# Side-chain replacements in a minibinder against a Nocardia methyltransferase

Target methyltransferase: MNEHNPVAAIRNLAGLATPMALRVLAAHPRIRGHLIDLEPTVTEAVRTLIAYRVRDRARVSAQSFFDPLPAGAQAYLLCDILHDWDDDHAHRILARCVEALGRGGRVLVVEPVGGRRANTEFDLAMLVIFAGRERRVDEFRALAAAHGLVLDAVVDLTDQRCLLEFRAVGT

Starting 72-residue binder: SVNLSKEQRELMGLGDKPIPKEDEKRIKEFDERAKIVRKMFKDAGKSEKEFQEFYKEMKKENLFRTARRRNA

A model of the two together, with the target as the first chain:
Amino acid sequence: MNEHNPVAAIRNLAGLATPMALRVLAAHPRIRGHLIDLEPTVTEAVRTLIAYRVRDRARVSAQSFFDPLPAGAQAYLLCDILHDWDDDHAHRILARCVEALGRGGRVLVVEPVGGRRANTEFDLAMLVIFAGRERRVDEFRALAAAHGLVLDAVVDLTDQRCLLEFRAVGT
Amino acid sequence: SVNLSKEQRELMGLGDKPIPKEDEKRIKEFDERAKIVRKMFKDAGKSEKEFQEFYKEMKKENLFRTARRRNA
């Protein structure tokens, strides 16, 4: 909804942790999605796709994020995945995304990001309730850099979440 | 022990199965942290209703995360 919309030009999206990907499909009629999550979220996602009349634009796979991902998407959207995994697991997920990523493709991360909220009281509540597990932008950048991903943009989506857009550099 | 509604069990993919011990631990730890946040809301002049709305959304997120960790 903001002026910078990194998904607007994307035709094929792989969505990990499906709730945000469903919103992207609903808002962008030209996007086709491959939604990847676990049960029962996958079953609920199919029901929602039908209800929003976008089922024709989506494939759905029930699988782990640590297994090989469907190849060939222009963007791999990781929504609310990385913040609850330690660095070793986060590296494994990112490696899978880069293995699947087509040439010129992007990795999009949507997360609560430490130190970016305007509401200090809400920042403190989020820090406490999730036991201080929110990564800062520089921490996301470092994780991604190990996989040849360069941070192009950070966009504030809500009071709670940012979008971090990563581009692959070389092979 | 931890009690989950039918809806909450569905979020976790449990059905009628017993709650795994690791899941139960994570749920209890979350609720202990929620007590701290409740006090933070009160100290900031926020209503109990505002806290309960925050808690409801964050509890749902914690249940999703707990279920996903089982597959790691």
């Amino acid at each position: 909804m903001n002026e910078h919309n990194p998904v607007a030009a994307i035709r094929n999206l792989a969505g990990l942790a499906t709730p945000m990907a469903l919103r992207v499909l609903a808002a962008h009629p030209r996007i086709r999605g491959h939604l990847i999550d676990l049960e029962p979220t996958v079953t609920e996602a199919v029901r929602t796709l039908i209800a929003y009349r976008v089922r024709d634009r989506a494939r759905v796979s029930a699988q782990s994020f640590f297994d090989p991902l469907p190849a060939g998407a222009q963007a791999y959207l990781l929504c609310d995945i990385l913040h609850d995994w330690d660095d070793d697991h986060a590296h494994r997920i990112l490696a899978r995304c880069v293995e699947a990523l087509g040439r010129g493709g992007r990795v999009l991360v949507v997360e609560p990001v430490g130190g970016r909220r305007a509401n200090t009281e809400f920042d403190l509540a989020m820090l406490v309730i999730f036991a201080g597990r929110e990564r800062r932008v520089d921490e996301f950048r470092a994780l991604a850099a190990a996989h040849g991903l360069v941070l192009d943009a950070v966009v504030d989506l809500t009071d709670q979440r940012c979008l971090l857009e990563f581009r692959a550099v070389g092979t | 022990s931890v009690n989950l509604s039918k809806e909450q069990r569905e979020l976790m993919g449990l059905g009628d199965k017993p709650i795994p011990k690791e899941d139960e631990k994570r749920i209890k730890e979350f609720d202990e942290r929620a007590k701290i946040v409740r006090k933070m809301f009160k100290d900031a002049g926020k209503s109990e209703k505002e806290f309960q709305e925050f808690y409801k959304e964050m509890k749902k997120e914690n249940l999703f995360r707990t279920a996903r960790r089982r597959n790691a």

The target site has a hydrophobic helical stretch, from F122 to F130, and a more polar region where the acids D37, E44, D80 and D84 accompany H83 and W85. The binder's second helix lies against the hydrophobic stretch, while its third helix spans both regions. All structures and changes in binding described here are computed predictions, unconfirmed by measurement.

## Design 1: M58I

M58I is predicted to impair binding, so the starting sequence remains the working design. Binder M58, in helix 3, rests against target M126, I129 and F130, whereas the isoleucine variant cannot be placed reliably. Isoleucine is also hydrophobic, but its shorter, branched side chain may lack the reach and flexibility this surface requires.

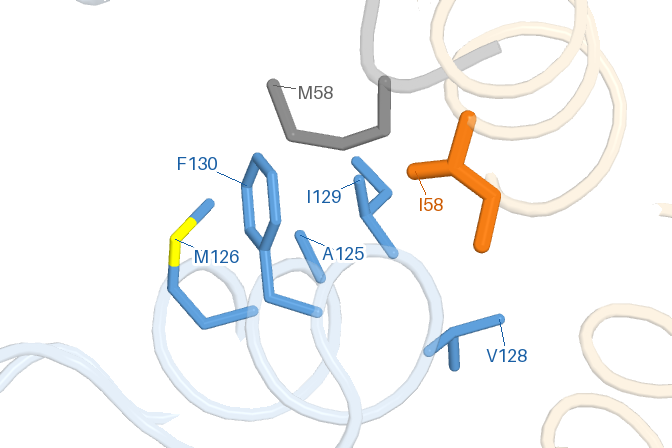
M58I, with the old side chain gray, the new one orange, and target residues including M126, I129 and F130 blue. In every panel, a dashed line is a polar contact in that particular model; only those that persist from model to model count as bonds in the text.

## Design 2: F54V/E61D/R69N

With F54V/E61D/R69N, the modelled interaction gets much weaker, and the design is dropped. In helix 3, F54 covers target F122, A125, M126 and I129, E61 touches target F130, and R69 leans on target W85. The variant has no dependable binding geometry. Losing the large aromatic ring is a plausible cause, but its effect is not isolated.

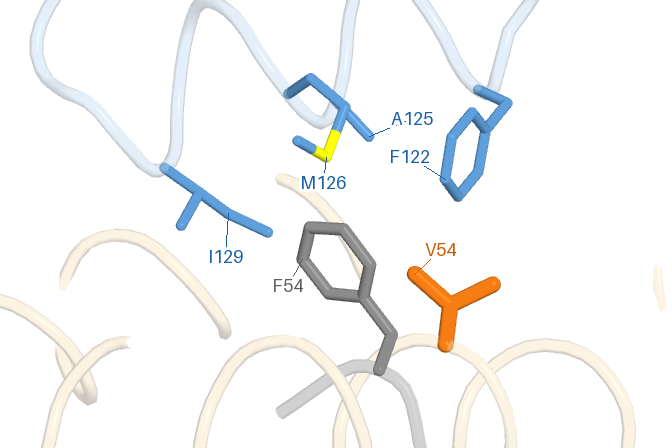
F54V beside target F122, A125, M126 and I129.

## Design 3: L11I/F64R/R65G

L11I/F64R/R65G outperforms the start in silico and becomes the working design. In helix 3, F64 only grazes target T41, whereas R64 meets target P19 and forms a salt bridge with target E44. R65G gives up a hydrogen bond to target H83 and a salt bridge to target D84. Position 11, in helix 1, stays peripheral, and binder F41 gains contact with target F122. The new charge pair may outweigh the losses, though no single replacement can take the credit.

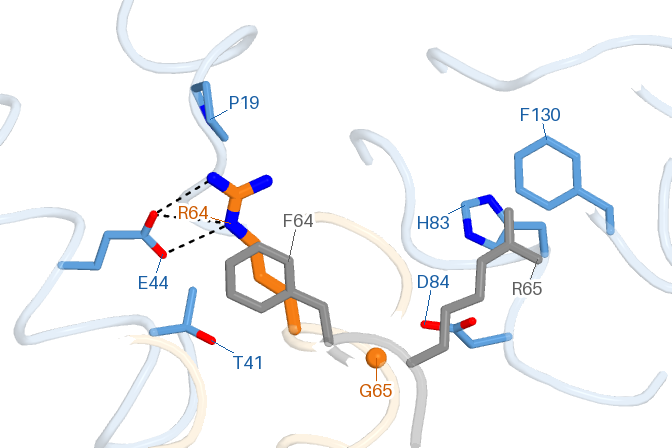
R65G and F64R with target P19, T41, E44, H83 and D84.

## Design 4: R26N

R26N is predicted to improve binding and is carried forward. R26, in helix 2, sits near another positive charge, target R133, while asparagine makes no lasting contact. Elsewhere, binder R69 gains a salt bridge with target D84. Relief of repulsion is a likely explanation: a replacement can help without making a contact of its own.

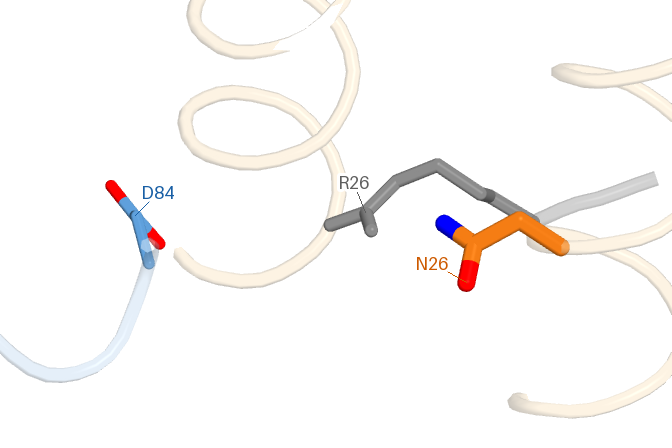
R26N, shown with target D84.

## Design 5: K46W/E61P/G65D

The modelled interaction becomes far weaker with K46W/E61P/G65D, which is set aside. Loop residue K46 has no stable target contact, but E61 in the working design hydrogen-bonds to target H83. No reliable complex emerges for the variant. Proline may distort helix 3, and aspartate at 65 may be repelled by nearby target D84.

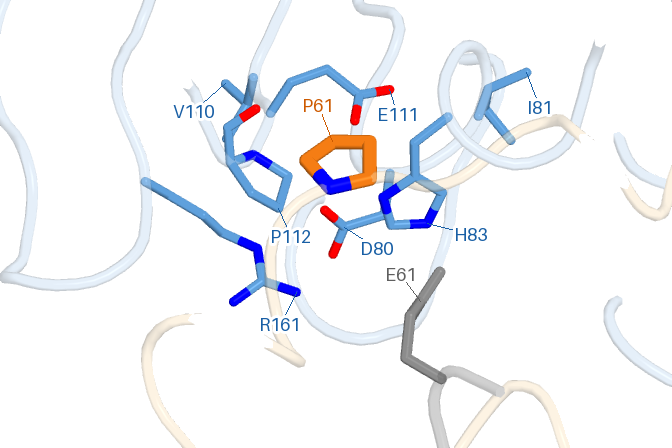
E61P overlaid on the earlier design's pose, near target D80, I81 and H83.

## Design 6: F30M/R64L/A72L

F30M/R64L/A72L underperforms badly in silico and is discarded. Beforehand, F30 in helix 2 touches target I129, R64 pairs with target E44, and the terminal A72 rests on target W85. The new contacts are uncertain. Leucine at 64 cannot form a salt bridge, which may contribute, although either of the other replacements could also disturb the fit.

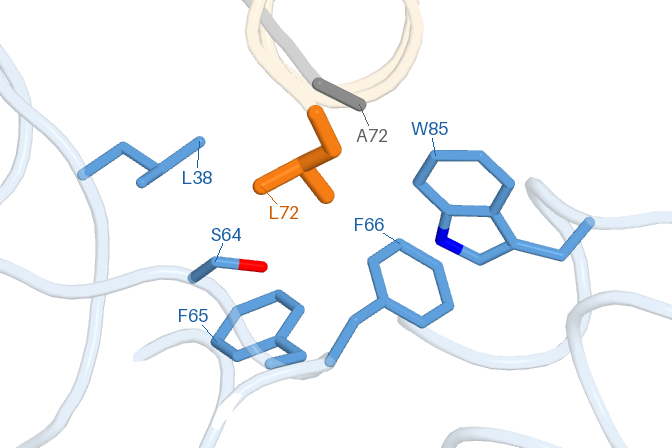
A72L among target L38, F65, F66 and W85.

## Design 7: M12L/D23A/E61I

M12L/D23A/E61I is predicted to impair binding and is not kept. Binder position 12 still just brushes target P40, and position 23 still has no lasting contact. I61 lies against target F130 instead of hydrogen-bonding to target H83, and binder R64 loses its bridge to target E44. The added hydrophobic contact apparently fails to repay these polar losses.

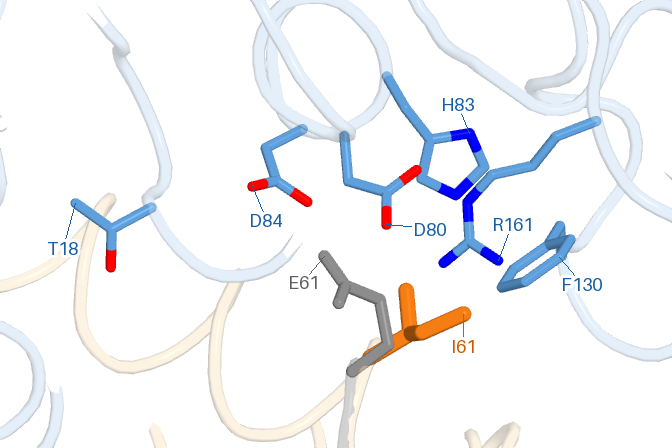
E61I with target D80, H83, D84 and F130.

## Design 8: G13A/M58Y/R68D

G13A/M58Y/R68D makes the modelled interaction much weaker, so the working design stands. Loop residue G13 is marginal, but M58 contacts target I129 and F130, and R68 in helix 3 bridges to target D37 and D84. The variant's placement is unresolved. Aspartate would probably repel those acids, and tyrosine may be too bulky at 58.

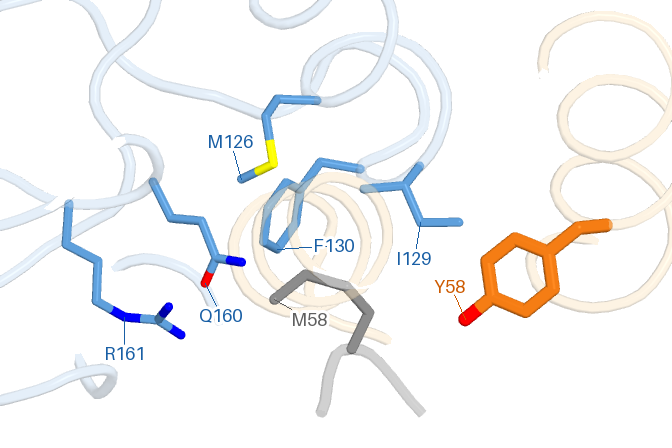
M58Y overlaid on the earlier design's pose, near target M126, I129 and F130.

## Design 9: M58N

M58N underperforms the working design in silico, and methionine stays. Asparagine keeps contact with target I129 and adds a hydrogen bond to target Q160, but no longer reaches target F130. Together with M58I, this suggests that the position depends on methionine's particular combination of length, flexibility and hydrophobicity.

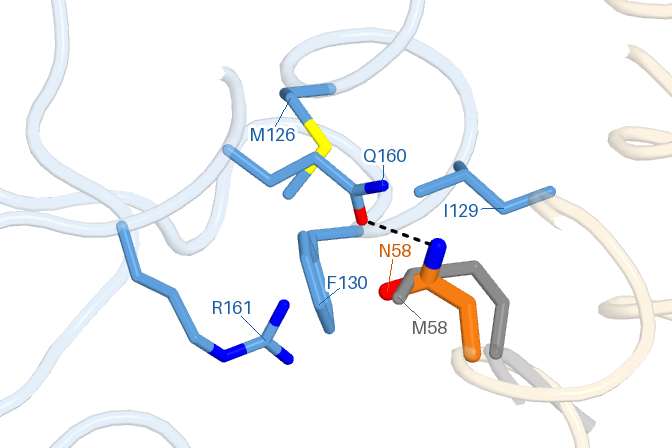
M58N beside target I129, F130 and Q160.

## Design 10: R69M

Predicted binding is essentially unchanged by R69M, which is not adopted. Methionine preserves the contact with target W85 but loses arginine's salt bridge and backbone hydrogen bond to target D84. Binder R68 also loses its bridge to that acid. Positive charge at 69 therefore seems dispensable, perhaps because lying against the tryptophan matters more.

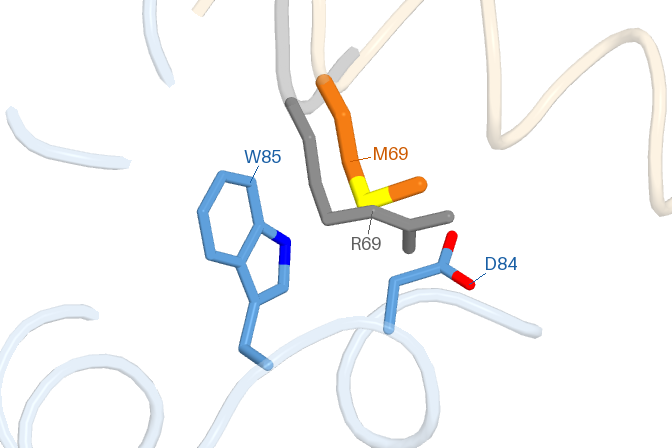
R69M with target D84 and W85.

## Design 11: E61D/R64K/R69Q

The modelled interaction gets stronger with E61D/R64K/R69Q, the new working design. D61 retains the hydrogen bond to target H83, though it remains near target acids D80 and D84. K64 keeps the bridge to target E44, which binder K60 now joins. Q69 gives up a salt bridge but still meets target W85 and the backbone of target D84. The added K60 pairing may explain the gain. E61D also appears in design 2, a reminder that a group's outcome need not apply to each member.

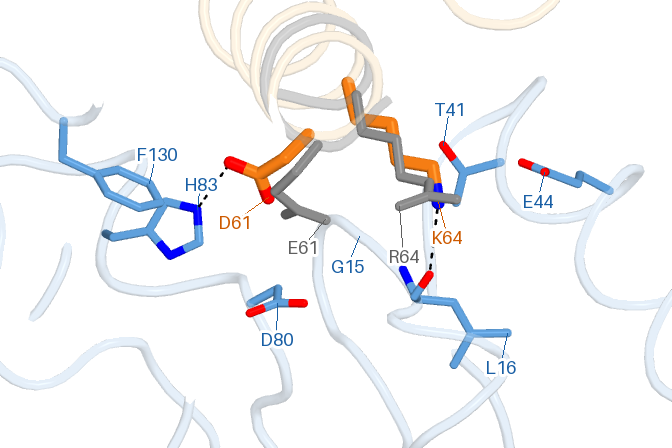
E61D and R64K with target E44, D80 and H83.

## Design 12: F30W/K60M/R68E

F30W/K60M/R68E is predicted to impair binding severely and is rejected. W30 still touches target I129, but M60 loses the bridge to target E44. E68 puts a negative charge beside target D37 and D84, arginine's former partners. This reversal is a likely contributor, consistent with design 8, even though binder K64 picks up a bridge to target D37.

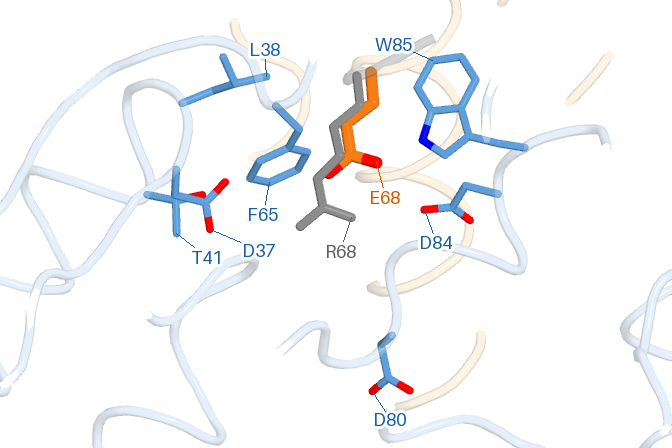
R68E near target D37, D84 and W85.

## Design 13: R33I

R33I underperforms by a wide margin in silico, so arginine is retained. From helix 2, R33 hydrogen-bonds to the backbone of target V128 and I129 and lies against both, as well as target A131. The variant finds no convincing position on the target. An isoleucine side chain cannot donate hydrogen bonds, and that loss seems to outweigh any relief of repulsion from target R133.

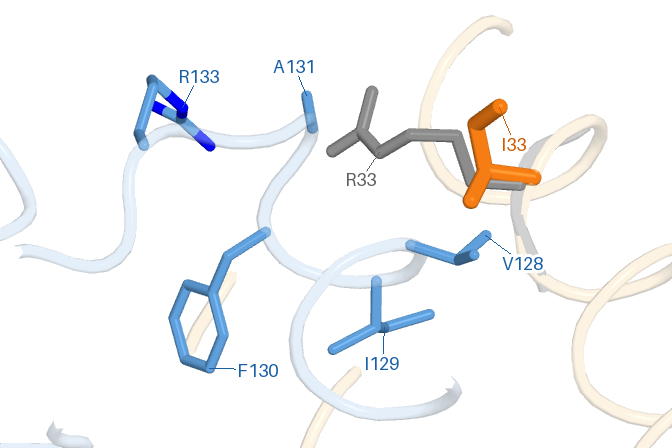
R33I overlaid on the earlier design's pose, near target V128, I129, A131 and R133.

## Design 14: A34D/K60N/Q69V

A much weaker modelled interaction follows from A34D/K60N/Q69V, and none of these replacements is kept. With no trustworthy structure for the variant, only the old contacts offer clues. D34 would put a charge in helix 2 beside hydrophobic target I129, N60 cannot form a salt bridge with target E44, and the V69 side chain cannot hydrogen-bond to target D84. Any of these could contribute.

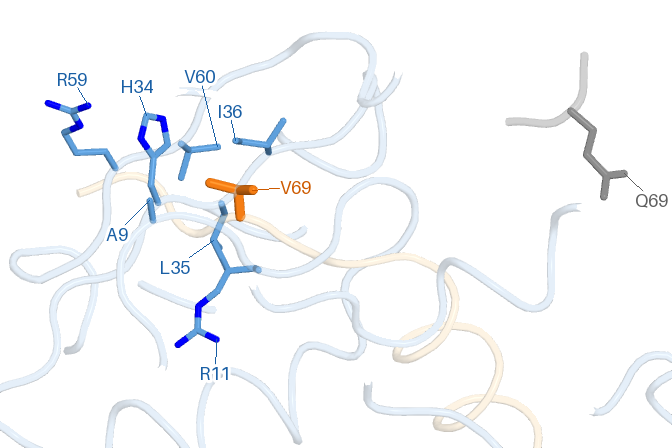
Q69V overlaid on the earlier design's pose, with target residues including H34, L35 and I36.

## Design 15: R33G

R33G is predicted to impair binding greatly, leaving the working design unchanged. Glycine removes the side chain that grips target V128, I129 and A131, and the binder can no longer be positioned with confidence. Glycine may also loosen helix 2, but the similar result with isoleucine points to the loss of arginine's own contacts.

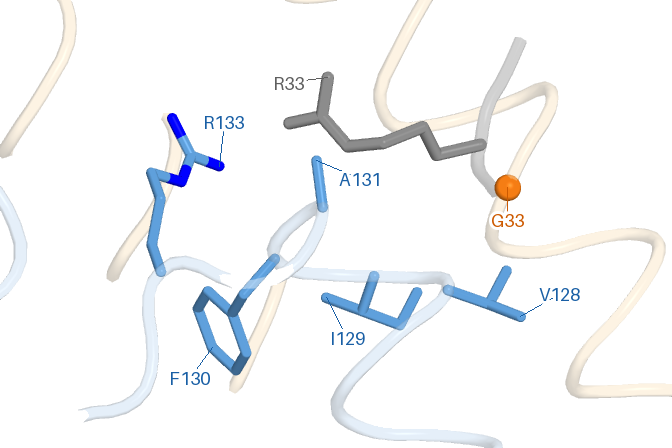
R33G beside target V128, I129, A131 and R133.

## The final design: L11I/R26N/E61D/F64K/R65G/R69Q

Design 11, which builds on designs 3 and 4, is the best overall. It far outperforms the start in silico, and its interface is predicted with confidence.

Final sequence: SVNLSKEQREIMGLGDKPIPKEDEKNIKEFDERAKIVRKMFKDAGKSEKEFQEFYKEMKKDNLKGTARQRNA

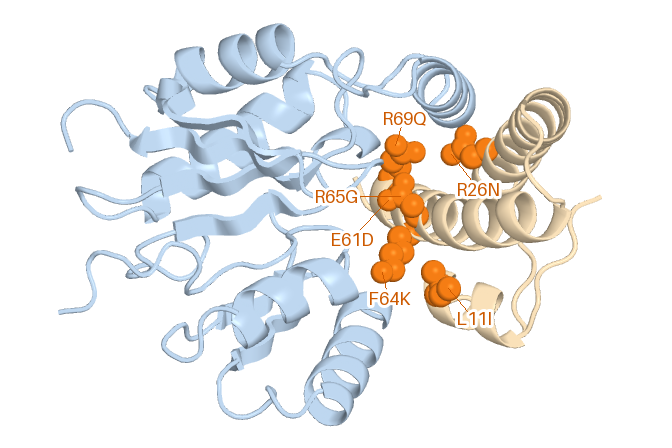
The final complex, with the target pale blue, the binder pale orange, and side chains that differ from the start as orange spheres.

## What this target wants from a binder

Along the target's hydrophobic stretch, the predictions favor arginine at binder position 33 to hydrogen-bond to the backbone, and flexible methionine at 58 against target M126, I129 and F130. Single replacements support both choices. Binder F30, I36, V37, M40, F41 and F54 complete this nonpolar face, although none is tested alone.

In the polar region, where the evidence comes mostly from grouped replacements, the predictions favor positive side chains at binder positions 60 and 64 for target E44, and at 68 for target D37 and D84. They also favor a hydrogen-bonding partner for target H83 at 61, and a fairly long side chain at 69, not necessarily charged, against target W85.

The models argue against a positive charge at binder position 26, shorter side chains at 33 or 58 and, less directly, acids at 68 or proline within helix 3.